# A nanobody against an Sm domain-containing protein

The target, an Sm domain-containing protein: MSTGGAEKPGSGVGGGGGGSVKTPSDFLKSIRGRPVVVKLNSGVDYRGILACLDGYMNIAMEQTEEYVNGQLKNKYGDAFIRGNNVLYISTSKQTLTDGA

The starting nanobody, numbered sequentially along its chain: QVKLQESGGGLVQPGGSLRLSCASSVPVSSIRILGWYRQAPGKQRELVAGIIRSGVTDYADSVKGRFTISRDDAKNTVFLQMNSLTTEDTAVYYCNAFIVEDDDEYDYWGQGTQVTVSS

Predicted starting complex, target first:
């Protein structure tokens, strides 16, 4: 039974406590597969379908478009966004904000 | 239970290269986000390279152009090729796998492998 570094922050299940803790954010589950806007710290927006969001705010998106100052700058298919760059994620249902 | 085991770390001179490997007990093709993180003494762990299921990658600015993440689905292994190493790359490197099972999300970590860049 191995328990390597499973105690890190995020949505992971801790190895030291066994497999009984399953506490991913209900909000994160609710937004998978939905259109989102990901606002980066740089001010850039990515708009597309949220495919995956991990406990470190790393994001896999589909049908992704990059906007700067409201103007479309690039269109991607799939995109990967590193979590340290993310300011917030918004949907029609709920918005994650840095001020909450 | 997902197990990740890193290897390939060591001592290397500045300008040198290393290739890290991360063996996975589950098919790497089933993992949503695979990443290499590093943690230098006294610093927070940071993502240096990531790859999603479709093969799209991203890198920290400090390693872009020098590091390449890849995976070999047949070997269930993720690699990090590190070129043009500097002393700022000295850290413990960790493999991470983000997996969605039913309604639950899990981040699994390896034990880490030490990379030391020193003249």
């Amino acid at each position: 039974m191995s328990t390597g570094g499973a105690e890190k922050p995020g949505s992971g299940v801790g190895g030291g406590g066994g497999g009984s803790v399953k506490t991913p954010s209900d909000f994160l589950k609710s937004i998978r597969g939905r259109p989102v806007v990901v606002k980066l710290n740089s001010g850039v927006d990515y708009r597309g379908i949220l495919a995956c969001l991990d406990g470190y705010m790393n994001i896999a998106m589909e049908q992704t478009e990059e906007y700067v100052n409201g103007q479309l700058k690039n269109k991607y298919g799939d995109a990967f966004i590193r979590g340290n760059n993310v300011l917030y994620i918004s949907t029609s249902k709920q918005t994650l904000t840095d001020g909450a | 239970q997902v197990k990740l085991q890193e290897s390939g770390g060591g001592l290397v001179q500045p300008g040198g290269s290393l290739r890290l490997s991360c063996a996975s007990s589950v098919p790497v093709s089933s993992i949503r986000i695979l990443g290499w993180y590093r943690q230098a003494p006294g610093k927070q762990r940071e993502l240096v390279a990531g790859i999603i299921r479709s093969g799209v990658t991203d890198y920290a600015d400090s390693v872009k152009g020098r590091f390449t993440i890849s995976r070999d689905d047949a070997k269930n292994t993720v690699f990090l090729q590190m070129n043009s190493l500097t002393t700022e790359d000295t850290a413990v490197y960790y493999c991470n796998a983000f997996i969605v099972e039913d309604d639950d999300e899990y981040d699994y970590w390896g034990q880490g492998t030490q990379v030391t860049v020193s003249s």

All structures here were modeled rather than measured, so every effect on binding is a prediction.

## CDR2 and the target's F80

Round 1 tried I51→F + I52→L, which was expected to enhance affinity and became the incumbent. Binder L52 packed against target A60 and F80 as isoleucine had, while position 51 still only grazed F80. Framework L47 gained packing on F80 and a backbone hydrogen bond to target R82, and binder Y59 and D61 lost their bonds to that arginine. Leucine's shape may have suited this nonpolar patch, but neither substitution was tested alone.

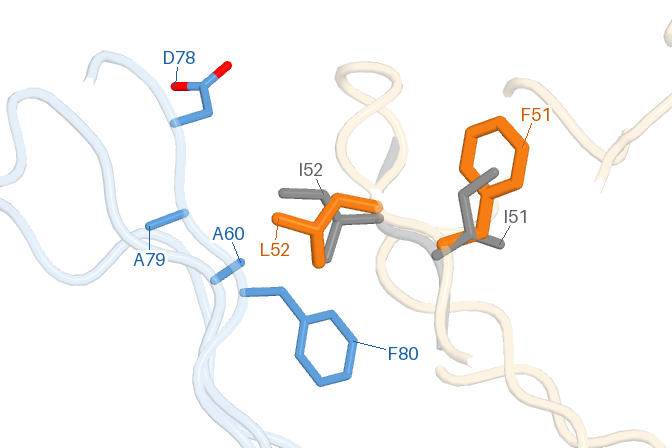
I52→L and I51→F near target A60 and F80, with old side chains gray, new ones orange and target residues blue. Here and below, any dashes link polar atoms that lie close in one sampled model; the description keeps to bonds found in a majority of the models.

In round 2, R32→T + G50→Y + L52→F + F98→I gave a far poorer predicted binder. It had no reliable placement on the target. Binder G50 and L52 had both lain by target F80, where two added rings may have been too bulky. Binder R32 and F98, which had rested on target C52, also shrank.

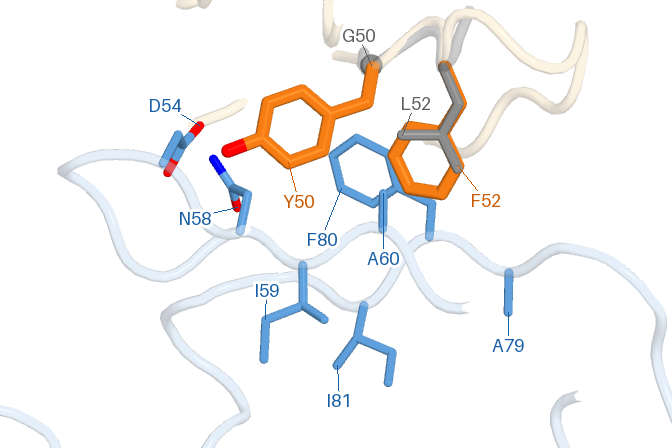
L52→F and G50→Y, overlaid on the earlier pose, near target A60 and F80.

## CDR3 and its neighbors

Round 3, L52→V + S54→D + V100→Y + D107→E, was expected to reduce affinity sharply. With no dependable pose, the reasons could only be inferred. Binder S54 had touched target D78, so aspartate there risked repulsion, and valine offered less reach toward A60 and F80. Glutamate at binder 107 kept a negative charge that had already sat near target D54.

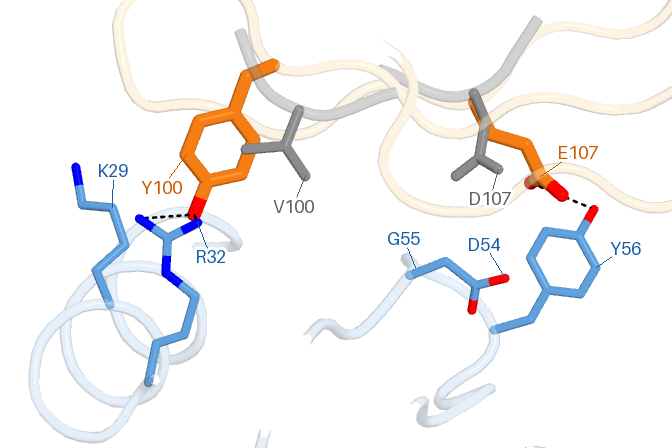
D107→E and V100→Y near target R32, D54, G55 and Y56.

I33→L + F98→Y + D104→T + E105→S made round 4 a much poorer predicted binder. The model could not settle on a complex. Binder I33 had spanned target C52, D54, N58 and F80, and F98 had covered C52 through D54, so altered branching or an added hydroxyl could have spoiled a close fit. The acid that had paired with target R32, E105, was also gone.

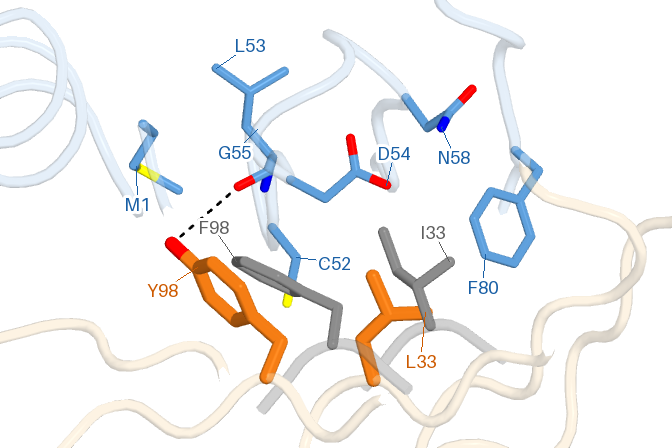
F98→Y and I33→L near target C52, L53, D54 and F80.

## CDR2 along target D78 to R82

Round 5 paired L52→F with V56→A, and affinity was expected to fall steeply. No convincing pose emerged. Phenylalanine again may have crowded target A60 and F80, while alanine removed carbons that binder V56 had laid against target D78 and A79.

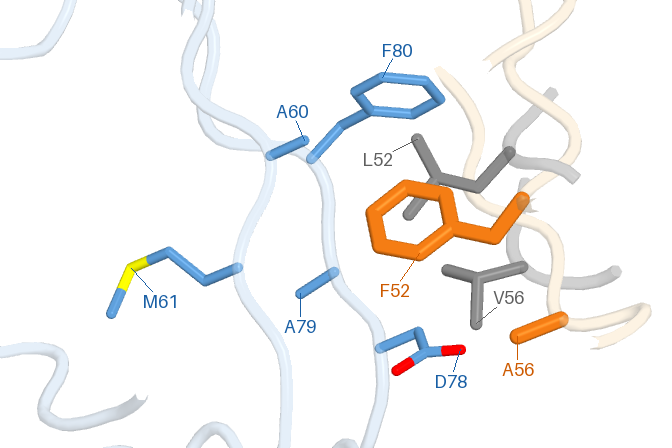
L52→F and V56→A near target A60, D78, A79 and F80.

With S54→G + Y59→R, round 6 produced a far poorer predicted binder. Its position on the target was uncertain. Glycine removed the side chain that had met target D78 and may have loosened the loop. Binder Y59 had brushed target R82, where a second arginine could have been repelled.

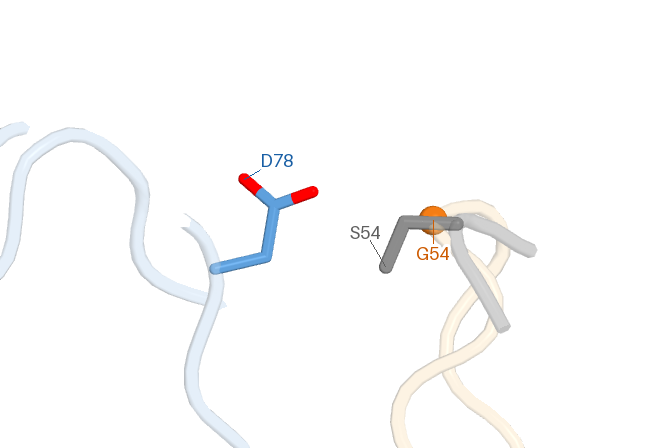
S54→G, overlaid on the earlier pose, beside target D78.

Round 7 brought D58→N + N96→Q + E101→R + Y106→N, a better predicted binder that was carried forward. Binder N58 still packed on target F80 and R82, replacing the salt bridge to R82 with a hydrogen bond. The longer Q96 packed against target Y56, which asparagine had only skimmed. Positions 101 and 106 made no lasting contact before or after. The pose shifted, and target L53 passed from binder F98 to I33. The added reach at 96 plausibly helped, though no substitution was isolated.

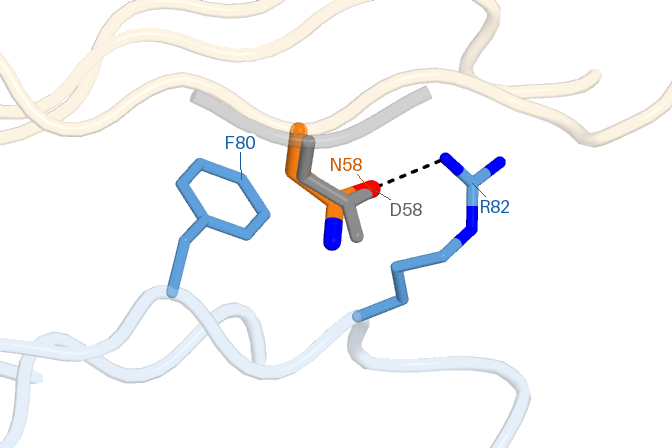
D58→N beside target F80 and R82.

In round 8, G50→S + L52→F + Y59→F + E105→R was expected to reduce affinity greatly. No trustworthy complex was found. The variant again added bulk near target F80 and reversed the charge facing target R32, either of which might have interfered.

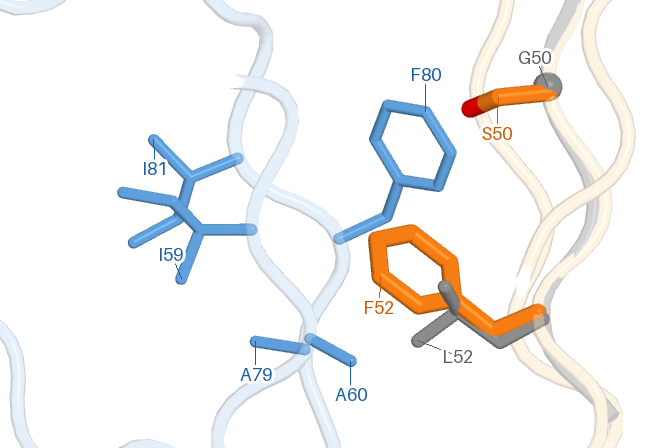
L52→F and G50→S, overlaid on the earlier pose, near target A60 and F80.

S54→N + N58→G, in round 9, yielded a much poorer predicted binder. The nanobody lacked a well-defined pose. Glycine could supply neither binder N58's packing on target F80 and R82 nor its side-chain hydrogen bonding, and the larger asparagine at 54 may have fitted badly beside target D78.

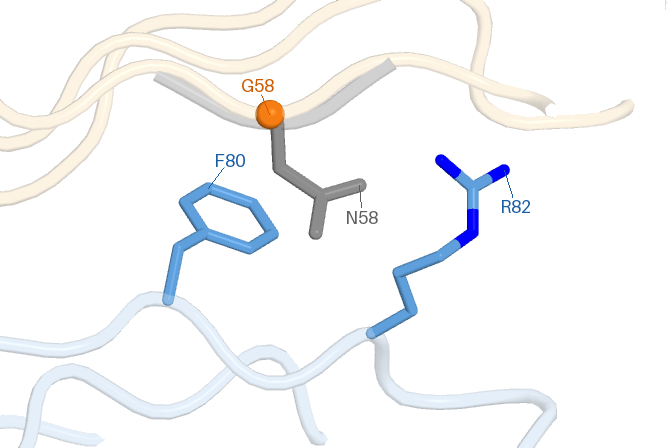
N58→G, overlaid on the earlier pose, beside target F80 and R82.

## The surface around target C52 and Y56

Round 10 tested R32→L + L34→I and was expected to reduce affinity substantially. Binder L32 packed on target C52 as arginine had, and position 34 still made only glancing contact with F80. Elsewhere, binder Q96 lost its packing on target Y56. These modest differences did not explain so large a drop.

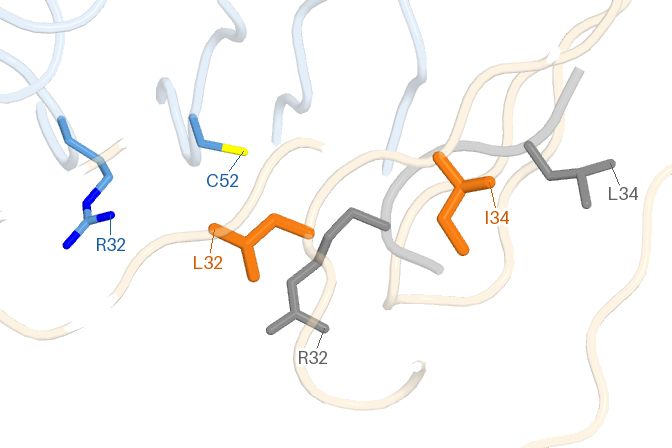
R32→L and L34→I in the binder, near the target's R32 and C52.

The round 11 variant, N58→T + Q96→D + F98→Y + D107→G, was a far poorer predicted binder. It could not be placed with confidence. Binder Q96 and D107 had both packed on target Y56, and D107 had hydrogen-bonded to the backbone of G55. Shortening both probably cost more than any relief from repulsion with target D54, although the contacts of binder 58 and 98 were also at risk.

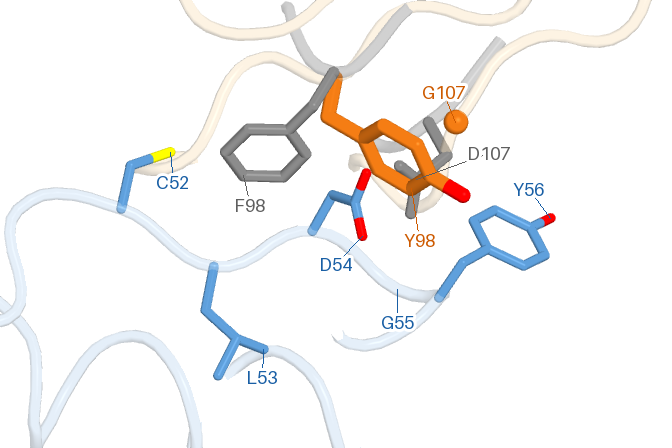
F98→Y and D107→G, overlaid on the earlier pose, near target C52, D54, G55 and Y56.

For round 12, I33→T + G50→A, the expectation was a steep reduction in affinity. The pose was unresolved. Binder I33 had stretched from target C52 to F80, a role that smaller, polar threonine might fill poorly. Alanine also added a methyl group where glycine may have left needed room.

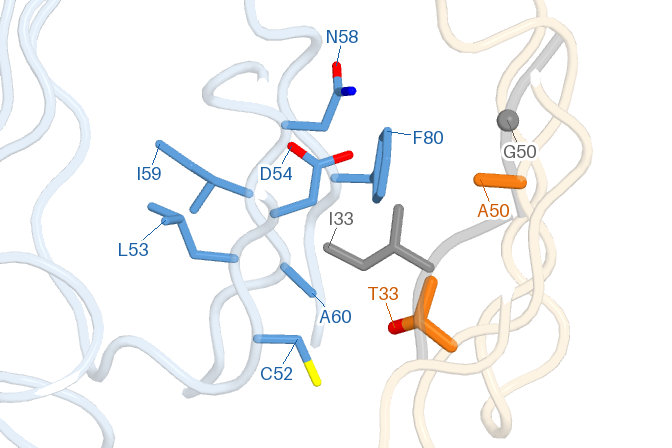
I33→T and G50→A near target C52, L53, N58 and F80.

Round 13 introduced Q96→W + E105→W, making a much poorer predicted binder. No credible arrangement appeared. Flexible polar side chains had met target Y56 and R32, and large, rigid rings may not have fitted in their place.

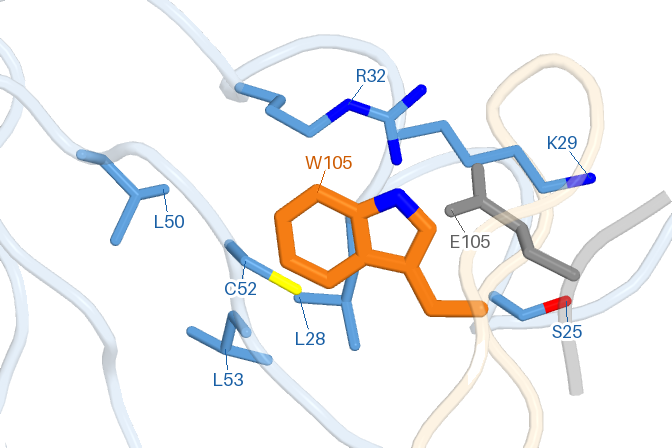
E105→W, overlaid on the earlier pose, near target K29, R32 and L53.

L52→M + F98→I, in round 14, was expected to reduce affinity severely. The complex again could not be modeled reliably. Both positions stayed hydrophobic, which suggested that shape mattered: methionine lacked leucine's branch against target A60 and F80, and isoleucine lacked the flat ring that had covered C52 and D54.

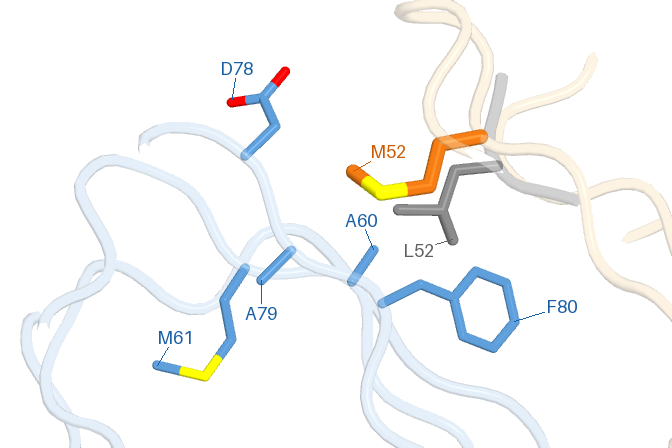
L52→M near target A60, A79 and F80.

## The polar contacts

Round 15 combined Y59→F + E105→T and left predicted affinity essentially unchanged, so the incumbent stayed. Binder F59 grazed target R82 just as tyrosine had. T105 gave up the salt bridge to target R32 and found no steady partner. The bridge therefore looked dispensable, making its loss an unlikely sole cause of the drops in rounds 4, 8 and 13.

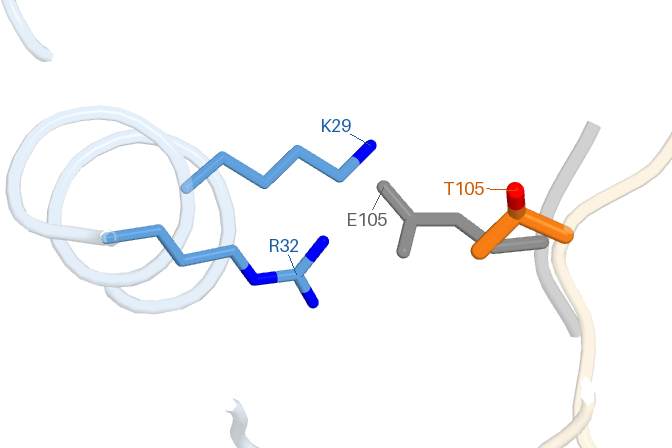
E105→T near target K29 and R32.

In round 16, R32→P + S54→D + Y59→W + E105→I proved a far poorer predicted binder. It had no dependable pose. Proline may have distorted CDR1 where binder R32 had touched target C52, and aspartate again risked repelling target D78. Any effect of the other two substitutions could not be separated.

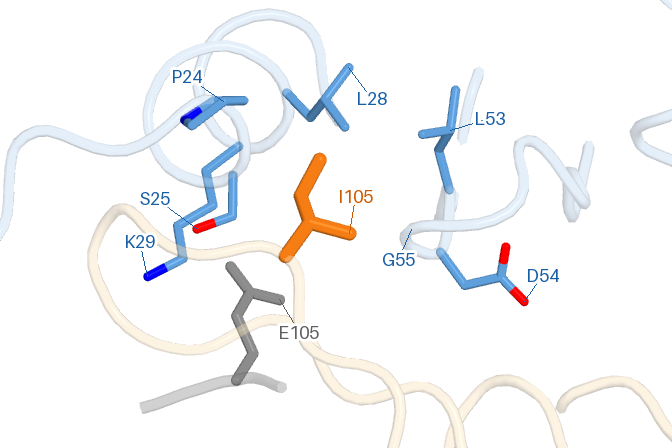
E105→I, overlaid on the earlier pose, near target L28, K29 and L53.

Round 17, N58→S + D107→E, was expected to reduce affinity markedly. Binder S58 kept its packing on target F80 but no longer reached R82. E107 retained aspartate's contacts, including the unfavorable closeness to target D54. Binder F98 regained target L53, but Q96 lost its packing on target Y56 and W109 its hydrogen bond to it. A looser hold on both R82 and Y56 was a plausible cause.

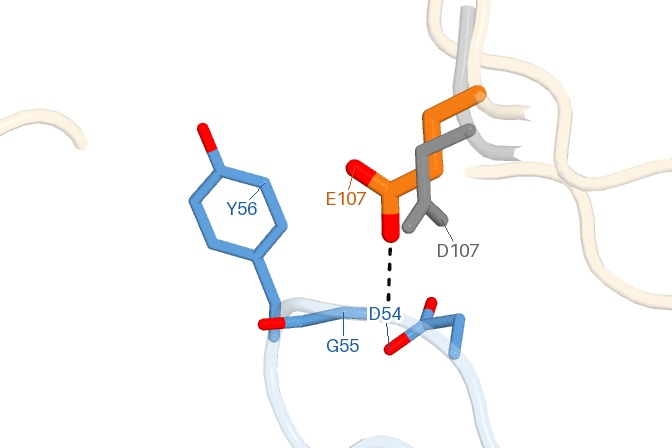
D107→E near target D54, G55 and Y56.

## The interface as a whole

The best design was the round 7 incumbent, carrying I51→F + I52→L + D58→N + N96→Q + E101→R + Y106→N. It was a far better predicted binder than the start, with a moderately confident interface.

Its sequence: QVKLQESGGGLVQPGGSLRLSCASSVPVSSIRILGWYRQAPGKQRELVAGFLRSGVTNYADSVKGRFTISRDDAKNTVFLQMNSLTTEDTAVYYCQAFIVRDDDENDYWGQGTQVTVSS

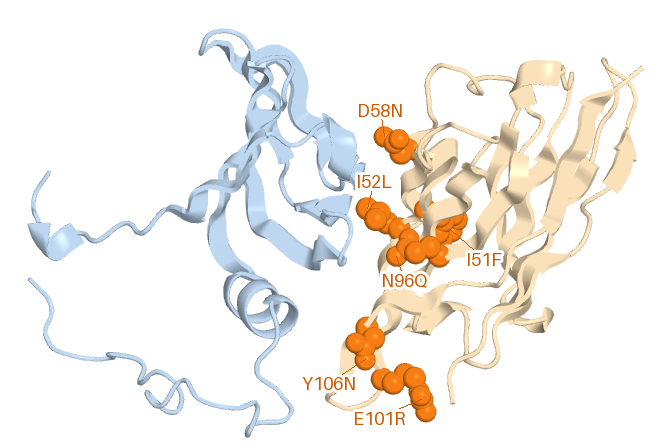
The whole final complex, with the target pale blue, the binder pale orange and side chains that differ from the start as orange spheres.

Because substitutions always came in groups, each positional preference remained an inference. The predictions favored closely fitted nonpolar side chains at the center: binder I33 across target C52 to F80, L52 on A60 and F80, F98 on C52 and D54, and L47 on F80 and R82. Beside them, they favored keeping binder G50, the small S54 and V56 by target D78, and R32 on target C52.

Around that core, they favored polar side chains with the right reach: binder N58 to target R82, Y37 to target N58, and Q96, D107 and W109 around target Y56. Phenylalanine at binder 59 with threonine at 105 was tolerated, so the salt bridge to target R32 appeared optional.

The predictions argued against added bulk at binder 50 and 52, replacing I33 or F98, an acid facing target D78, and changes that loosened the contacts with target Y56 and R82.